The starting design was a nanobody of 126 residues directed at a thioredoxin domain-containing protein from Gammaproteobacteria.

Target sequence: MRMRFPVLTQFDFHHRLAETPGTALVLFTAPGCGACRRMRAALAALAPEHPEWRIFEVDAGQDLALTREFEVFHLPGLFLYRGGRYHAALEVASIPARVEAAVDALSAQPPEEAP

Starting design: QVQLVESGGGLVQAGGSLRLSCAASGNISDIYFMGWYRQTPGSQRELVATILRSADTPAGNTNYVDSVKGRFTISGDNAKNTVYLQMSSLKPEDTAVYYCNLYQLSSTDPGRGDYWGQGTQVTVSS

Predicted structure:
């Protein structure tokens, strides 16, 4: 059973996000990160309830260019895109209800400046 | 804080070799990248090579810019938080200031930092 969302790299990240309407979430992970596995599980639990969401991953242990661009210094990193544009960073516990509430709250706010 | 000390630059003839060293000290996270970037006047800093490091595991992923593949090798010494760039078959276009970089990526503790060395000049004469 595959438990990983589609992976983006420095070579397709910006194009793929720009063409994705609505709500997109981007999860930065690395191998051996238990907190990353917990967040992935939380997003996997939410995905069936939010078929309009698009969820992507970036391997932060492989793609230093993206990791640096987003100033990810602590894993997991989680970012919200709206309408193909950067919207906000999510700093929340890896609990489905908390993640869902954060997406709703941030979506009701104006976009933050990208890192 | 993290401090980086570079060494090993200098003048060498085309076709020659140099070995750069970078020793890191301070509060270094459990997962981090170290690597080398280079810059010529009027240009942006260019990736040369990176290596992913973990305090608990040896040897991580390496990446190289295409122009140095097969000629440069990055390696690490876990016991010393030190990385090396072995540069062989040097060409005049490799002439640049080479900067050591350490980028922290913590999985367990909050950590911040993208640290750079002072740079060391490498000059390859034809």

All structures and binding effects described here were model predictions, not experimental findings. Numbering is sequential along each chain, without an antibody scheme.

The binder's CDR3 lay along the target's Val72–Leu75 loop, where Ser106 paired backbone to backbone and Tyr103 and Leu105 packed. Binder residues Tyr37, Asn101 and Asp114 converged on the target's helical Arg68, while Phe33, Thr50 and Leu52 covered the target's Ala60, Gly61 and Leu64. Each mutant was made from the best design so far, called the template.

## Mutant 1

Ser107→Pro replaced a CDR3 serine that grazed target Cys33, His74 and Leu75. Judged against the template, it conferred diminished predicted binding. Proline brushed only His74, and hydrogen bonds from binder Ser106 to Leu75 and from binder Tyr37 to Arg68 disappeared. The rigid ring probably disturbed the neighbouring backbone pairing.

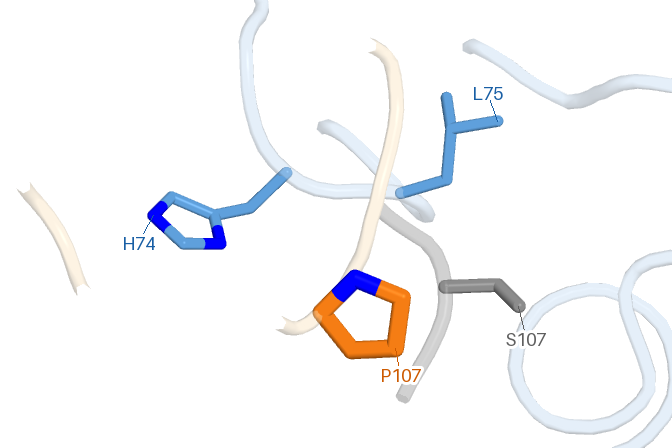
Ser107→Pro near target His74 and Leu75, with the old binder laid onto the new pose (old side chain gray, new orange, target blue). In every panel, a dashed line is a polar contact in that particular model; the text follows the consensus of the predictions, so the two can differ.

## Mutant 2

Asp109→His and Asp114→Glu altered CDR3 residues that, respectively, grazed target His74 and formed a salt bridge with Arg68 while packing on Phe73. The predicted outcome was essentially unchanged affinity. His109 remained peripheral, and Glu114 lost the packing but kept the bridge, suggesting that either acid could serve.

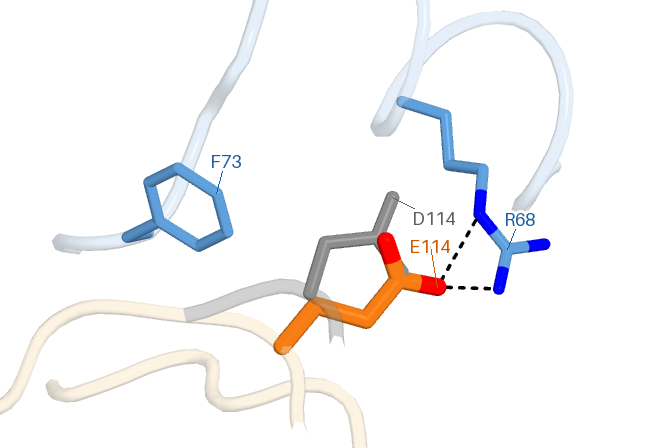
Asp114→Glu with target Arg68 and Phe73.

## Mutant 3

Leu105→Ala shortened a side chain resting on target Ala60, Val72 and Leu75, and Gly111→Lys replaced a glycine skirting Phe73. Predicted affinity fell sharply, and the binder could not be placed reliably. Lost hydrophobic packing was a plausible cause, though the lysine could also have contributed.

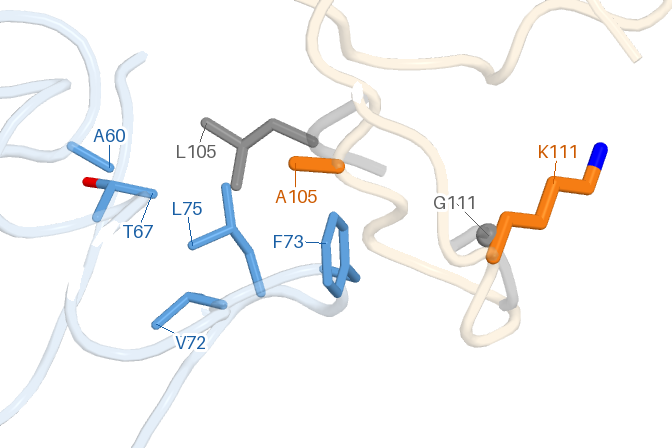
Leu105→Ala and Gly111→Lys with target Ala60, Thr67, Val72, Phe73 and Leu75.

## Mutant 4

Leu52→Phe enlarged a CDR2 residue lying on target Gly61, and Asp109→Pro replaced the aspartate near His74. The mutant was predicted to be a better binder and became the template. Phe52 reached target Ala30 and Pro31 as well, whereas Pro109 made no lasting contact. Binder Ile31 now packed on Cys33, and binder Asp56 bonded to the Gly32 backbone. The aromatic ring may have bridged two target loops, although it was not tested alone.

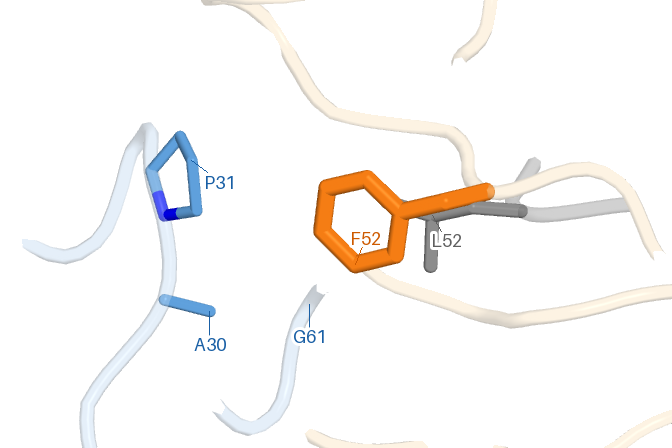
Leu52→Phe with target Ala30, Pro31 and Gly61.

## Mutant 5

Phe52→Gln removed that ring from target Ala30, Pro31 and Gly61, while Arg112→Thr removed a CDR3 salt bridge to Glu71 and packing on Phe73. The modelled hold became much looser. Gln52 kept Gly61 and bonded to target Gln62, but the recent contacts with Gly32 and Cys33 vanished, and Thr112 only grazed Phe73. One new hydrogen bond apparently could not offset the combined losses.

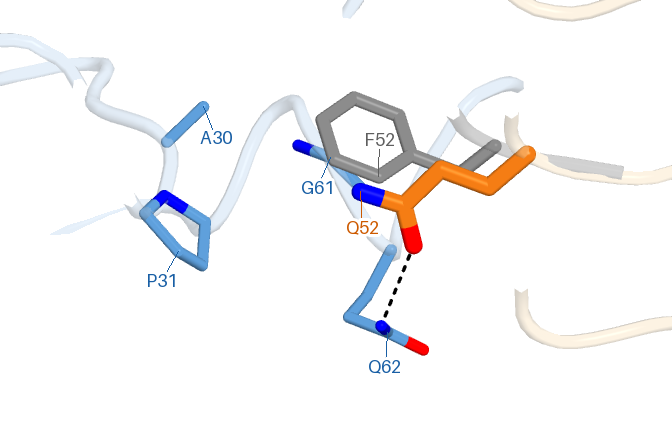
Phe52→Gln with target Ala30, Pro31, Gly61 and Gln62.

## Mutant 6

Tyr103→Gly, Leu105→Phe and Arg112→Trp recast CDR3. Tyr103 had packed on target Leu64, Thr67, Arg68, Val72 and Phe73 and bonded to the Thr67 and Val72 backbones. Leu105 had touched Ala60, Val72 and Leu75, and Arg112 had engaged Glu71 and Phe73. Together the mutations conferred greatly diminished predicted binding, with no dependable docking. Removing the tyrosine ring probably left a cavity, but the two added aromatics might also have clashed.

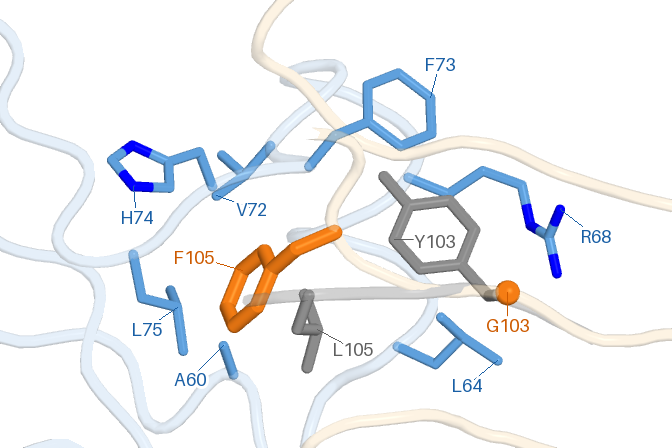
Leu105→Phe and Tyr103→Gly laid onto the earlier pose, with target Ala60, Leu64, Arg68 and Val72–Leu75.

## Mutant 7

Ser107→Glu lengthened a residue that only brushed target His74. The prediction was a gain of affinity, and the mutation was carried forward. Glu107 packed on target Cys33 and bonded to the Gly34 and Ala35 backbones, while its own backbone bonded to His74. Gly34 and Ala35 began a helix, where exposed amide groups typically welcome a carboxylate, so helix capping was a likely explanation.

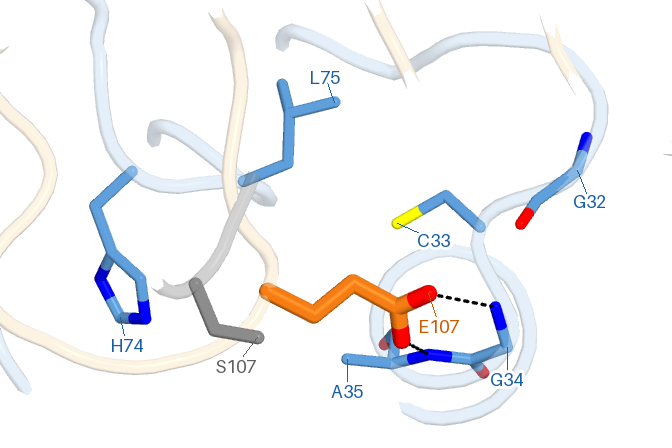
Ser107→Glu with target Gly32–Ala35, His74 and Leu75.

## Mutant 8

Ile31→Asp, Ser106→Asn and Gly111→Pro were combined. Ile31 of CDR1 had skimmed target Ala30–Cys33, Ser106 had paired with the Phe73 and Leu75 backbones, and Gly111 had grazed Phe73 and His74. Computed affinity fell steeply, and no trustworthy pose emerged. A distorted CDR3 or a charge beside a nonpolar loop could each have been responsible.

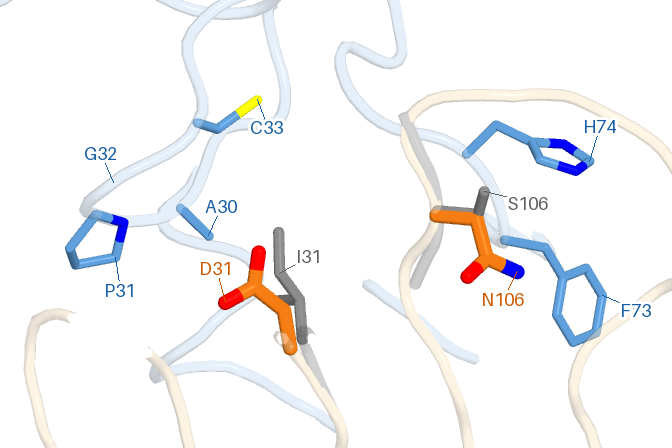
Ser106→Asn and Ile31→Asp with target Ala30–Cys33, Phe73 and His74.

## Mutant 9

Ser54→Asn changed a CDR2 residue hydrogen-bonded to the backbone of target Pro31. The mutant was predicted to be a poorer binder. Asparagine kept that bond, but binder Asp56 lost its packing on Pro31 and Gly32 and its bond to Gly32. The larger side chain presumably displaced the adjoining turn.

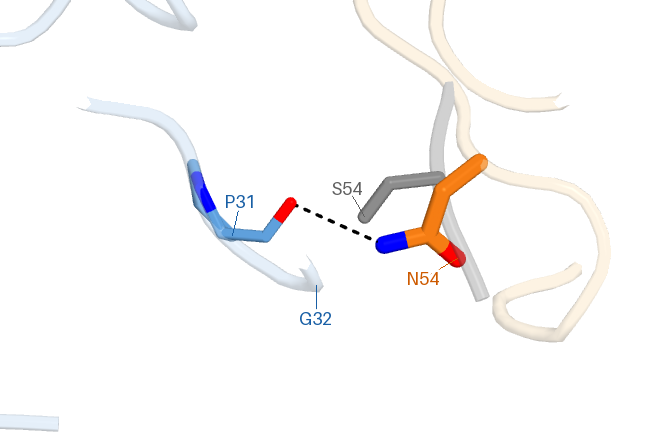
Ser54→Asn with target Pro31 and Gly32.

## Mutant 10

Tyr32→Arg, Phe33→Trp and Ala55→Pro altered CDR1 and CDR2. Only Phe33 had touched the target consistently, at Ala60, Gly61, Gln62 and Leu64. The predicted hold became tighter, and all three mutations entered the template. Trp33 packed on Gly61, Gln62 and Leu64 and bonded to the Ala60 backbone, while binder Asn61 gained bonds to Gly61 and Gln62. An indole offers both a broad face and a hydrogen-bond donor, which plausibly helped. Arg32 and Pro55 made no stable contacts but may have shaped their loops.

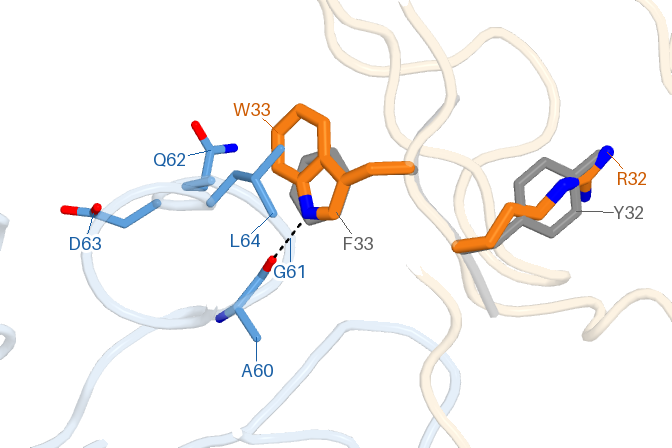
Phe33→Trp and Tyr32→Arg with target Ala60–Leu64.

## Mutant 11

Arg112→Lys exchanged a residue that by then merely brushed target Phe73. It conferred no appreciable change in predicted binding. Lysine kept the charge and the glancing contact, so the guanidinium group seemed dispensable.

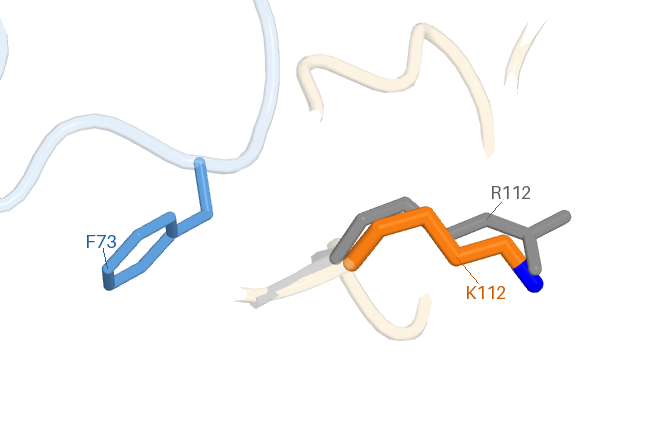
Arg112→Lys with target Phe73.

## Mutant 12

Tyr103→Phe removed the hydroxyl from the residue bonded to target Thr67 and Val72. Alongside it, Gly111→Arg replaced the glycine near Phe73 and His74, and Asp114→Glu lengthened the partner of Arg68. Affinity was predicted to be about the same. Phe103 lost both bonds but still packed on Leu64, Thr67, Arg68 and Phe73. Glu114 kept its salt bridge, and Arg111 made no persistent contact. The ring at 103 apparently mattered more than its hydroxyl.

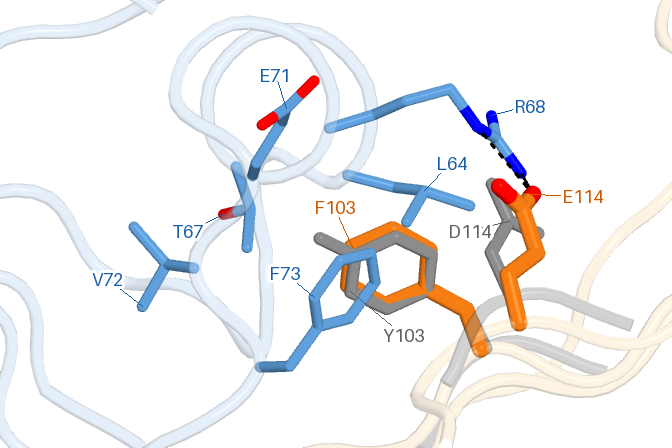
Tyr103→Phe and Asp114→Glu with target Leu64, Thr67, Arg68 and Glu71–Phe73.

## Mutant 13

Ile31→Phe enlarged a residue skimming target Ala30–Cys33 and Leu75, while Trp33→Val removed the indole from Ala60, Gly61, Gln62 and Leu64. Modelled affinity fell. Phe31 packed on Gly32 and Cys33, but Val33 retained only Gly61 and Leu64, and binder Asp56 and Thr57 lost their packing on Pro31. Valine may have been too small, or the phenylalanine may have crowded CDR2.

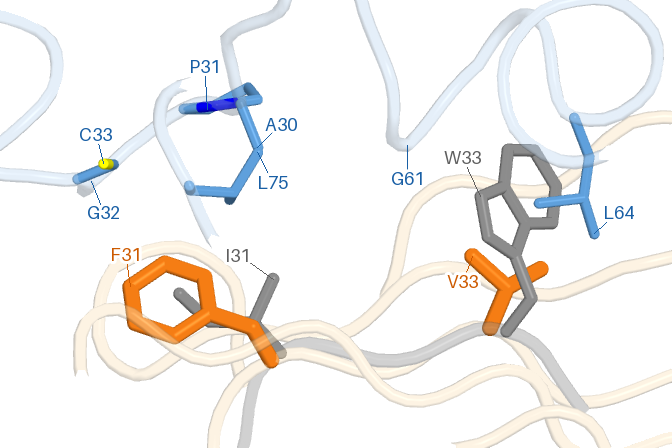
Trp33→Val and Ile31→Phe with target Ala30–Cys33, Gly61, Leu64 and Leu75.

## Mutant 14

Pro109→Asp restored the original residue where proline had come to rest on target His74. The mutant was predicted to be on par with the template. Aspartate only grazed His74, suggesting that this packing mattered little and that Phe52 had been the more useful mutation in mutant 4.

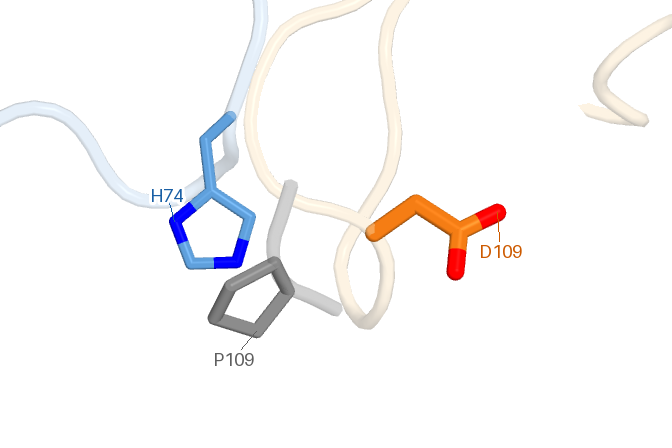
Pro109→Asp with target His74.

## Mutant 15

Glu107→Ser and Pro109→Asp together reverted the residues engaging target Cys33–Ala35 and His74. The predicted hold stayed about as it was, although both replacements merely brushed His74. The contacts did not explain why the helix cap, apparently useful earlier, could now be spared.

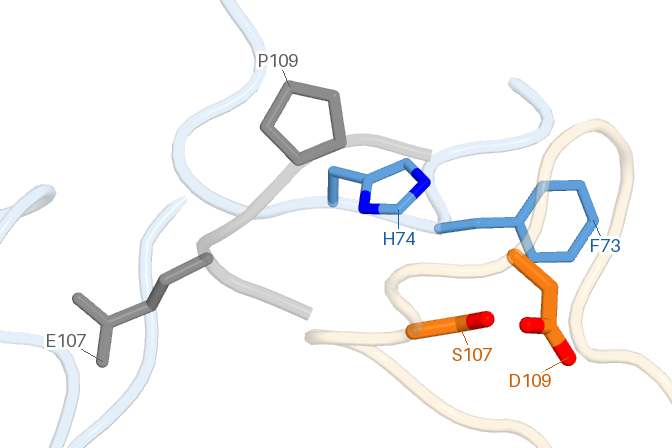
Glu107→Ser and Pro109→Asp near target Phe73 and His74, with the old binder laid onto the new pose.

## Mutant 16

Trp33→Met replaced the indole bonded to target Ala60, and Arg112→Asn removed a charge beside Phe73. The pair conferred greatly diminished predicted binding. Met33 kept only Gly61 and Leu64, Asn112 had no regular partner, and binder Asn61 lost both hydrogen bonds. Methionine probably could not stand in for the flat, bonding ring, though the lost charge may have added to the effect.

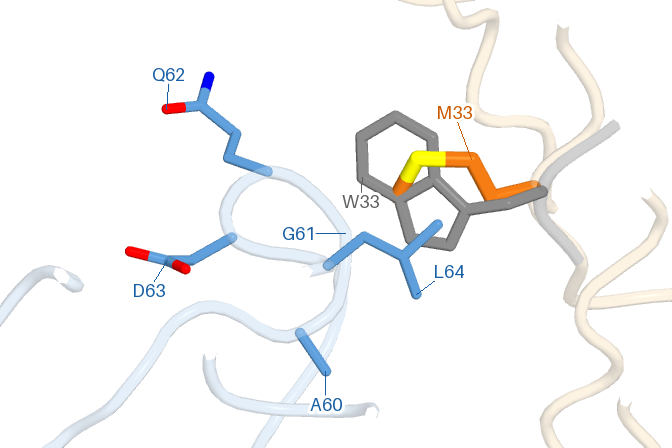
Trp33→Met with target Ala60–Leu64.

## Mutant 17

Phe52→Gln, Asp56→Trp and Glu107→Tyr changed three residues around the target's Pro31 loop. They had, respectively, packed on Pro31 and Gly61, gripped Pro31 and Gly32, and capped the helix. The predicted outcome was a loss of affinity. Trp56 packed on Ala30 and Pro31, while Tyr107 bonded to the Pro31 backbone and touched Gly32, Cys33 and Leu75. However, Gln52 scarcely reached Gly61, and binder Trp33 and Ser54 lost their hydrogen bonds. The added bulk seemingly failed to replace a closer fit.

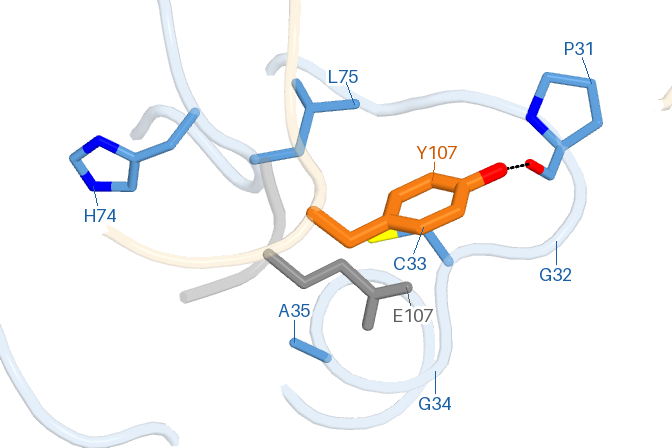
Glu107→Tyr with target Pro31–Ala35, His74 and Leu75.

## Mutant 18

Ile31→Val and Arg112→Leu changed light contacts with the target's Ala30–Cys33 loop and Phe73, while Trp33→Ser removed the ring spanning Ala60 to Leu64. The mutant was predicted to be a far poorer binder. Val31 grazed Ala30 and Leu75, and Leu112 packed on Phe73 and His74, but Ser33 touched only Leu64, and binder Asn61 again lost its bonds. The missing indole was a likely contributor, though not an isolated one.

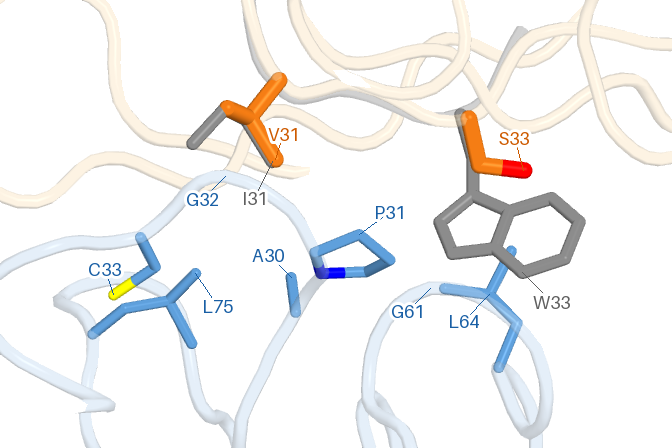
Trp33→Ser and Ile31→Val with target Ala30–Cys33, Gly61, Leu64 and Leu75.

## The final design

The best design was mutant 10, which carried Tyr32→Arg, Phe33→Trp, Leu52→Phe, Ala55→Pro, Ser107→Glu and Asp109→Pro. It was predicted to bind far better than the starting design, with a confidently modelled interface.

Final sequence: QVQLVESGGGLVQAGGSLRLSCAASGNISDIRWMGWYRQTPGSQRELVATIFRSPDTPAGNTNYVDSVKGRFTISGDNAKNTVYLQMSSLKPEDTAVYYCNLYQLSETPPGRGDYWGQGTQVTVSS

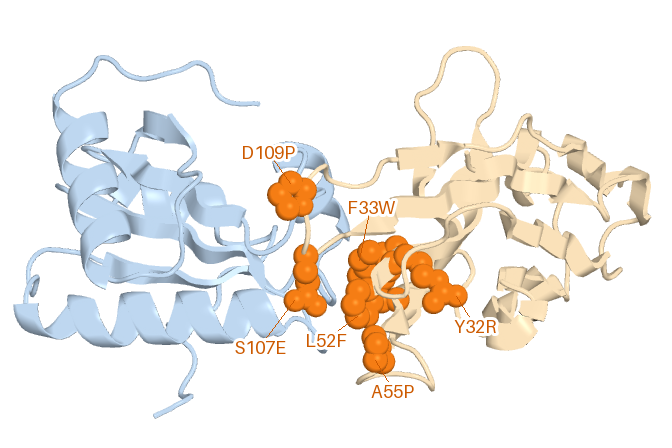
The final complex, with the target pale blue, the binder pale orange and side chains differing from the start as orange spheres.

The predictions favored a CDR3 with an aromatic ring at 103 against target Leu64–Phe73, leucine at 105, and Ser106 paired with the Phe73 and Leu75 backbones. Target Arg68 was met by binder Tyr37, Asn101 and either acid at 114. Across the target's Pro31 and Gly61 loops, the preferred binder residues were Trp33 and Phe52, supported by a small Ser54 and by Asp56 and Asn61. Glu107 capped the target helix, though its predicted benefit depended on the template, and position 109 was tolerant.

The predictions argued against proline at 107 and asparagine at 54. They also disfavored shrinking residues 33, 103 or 105, placing glutamine at 52 and removing the positive charge at 112, although those changes were seen only in combination with others.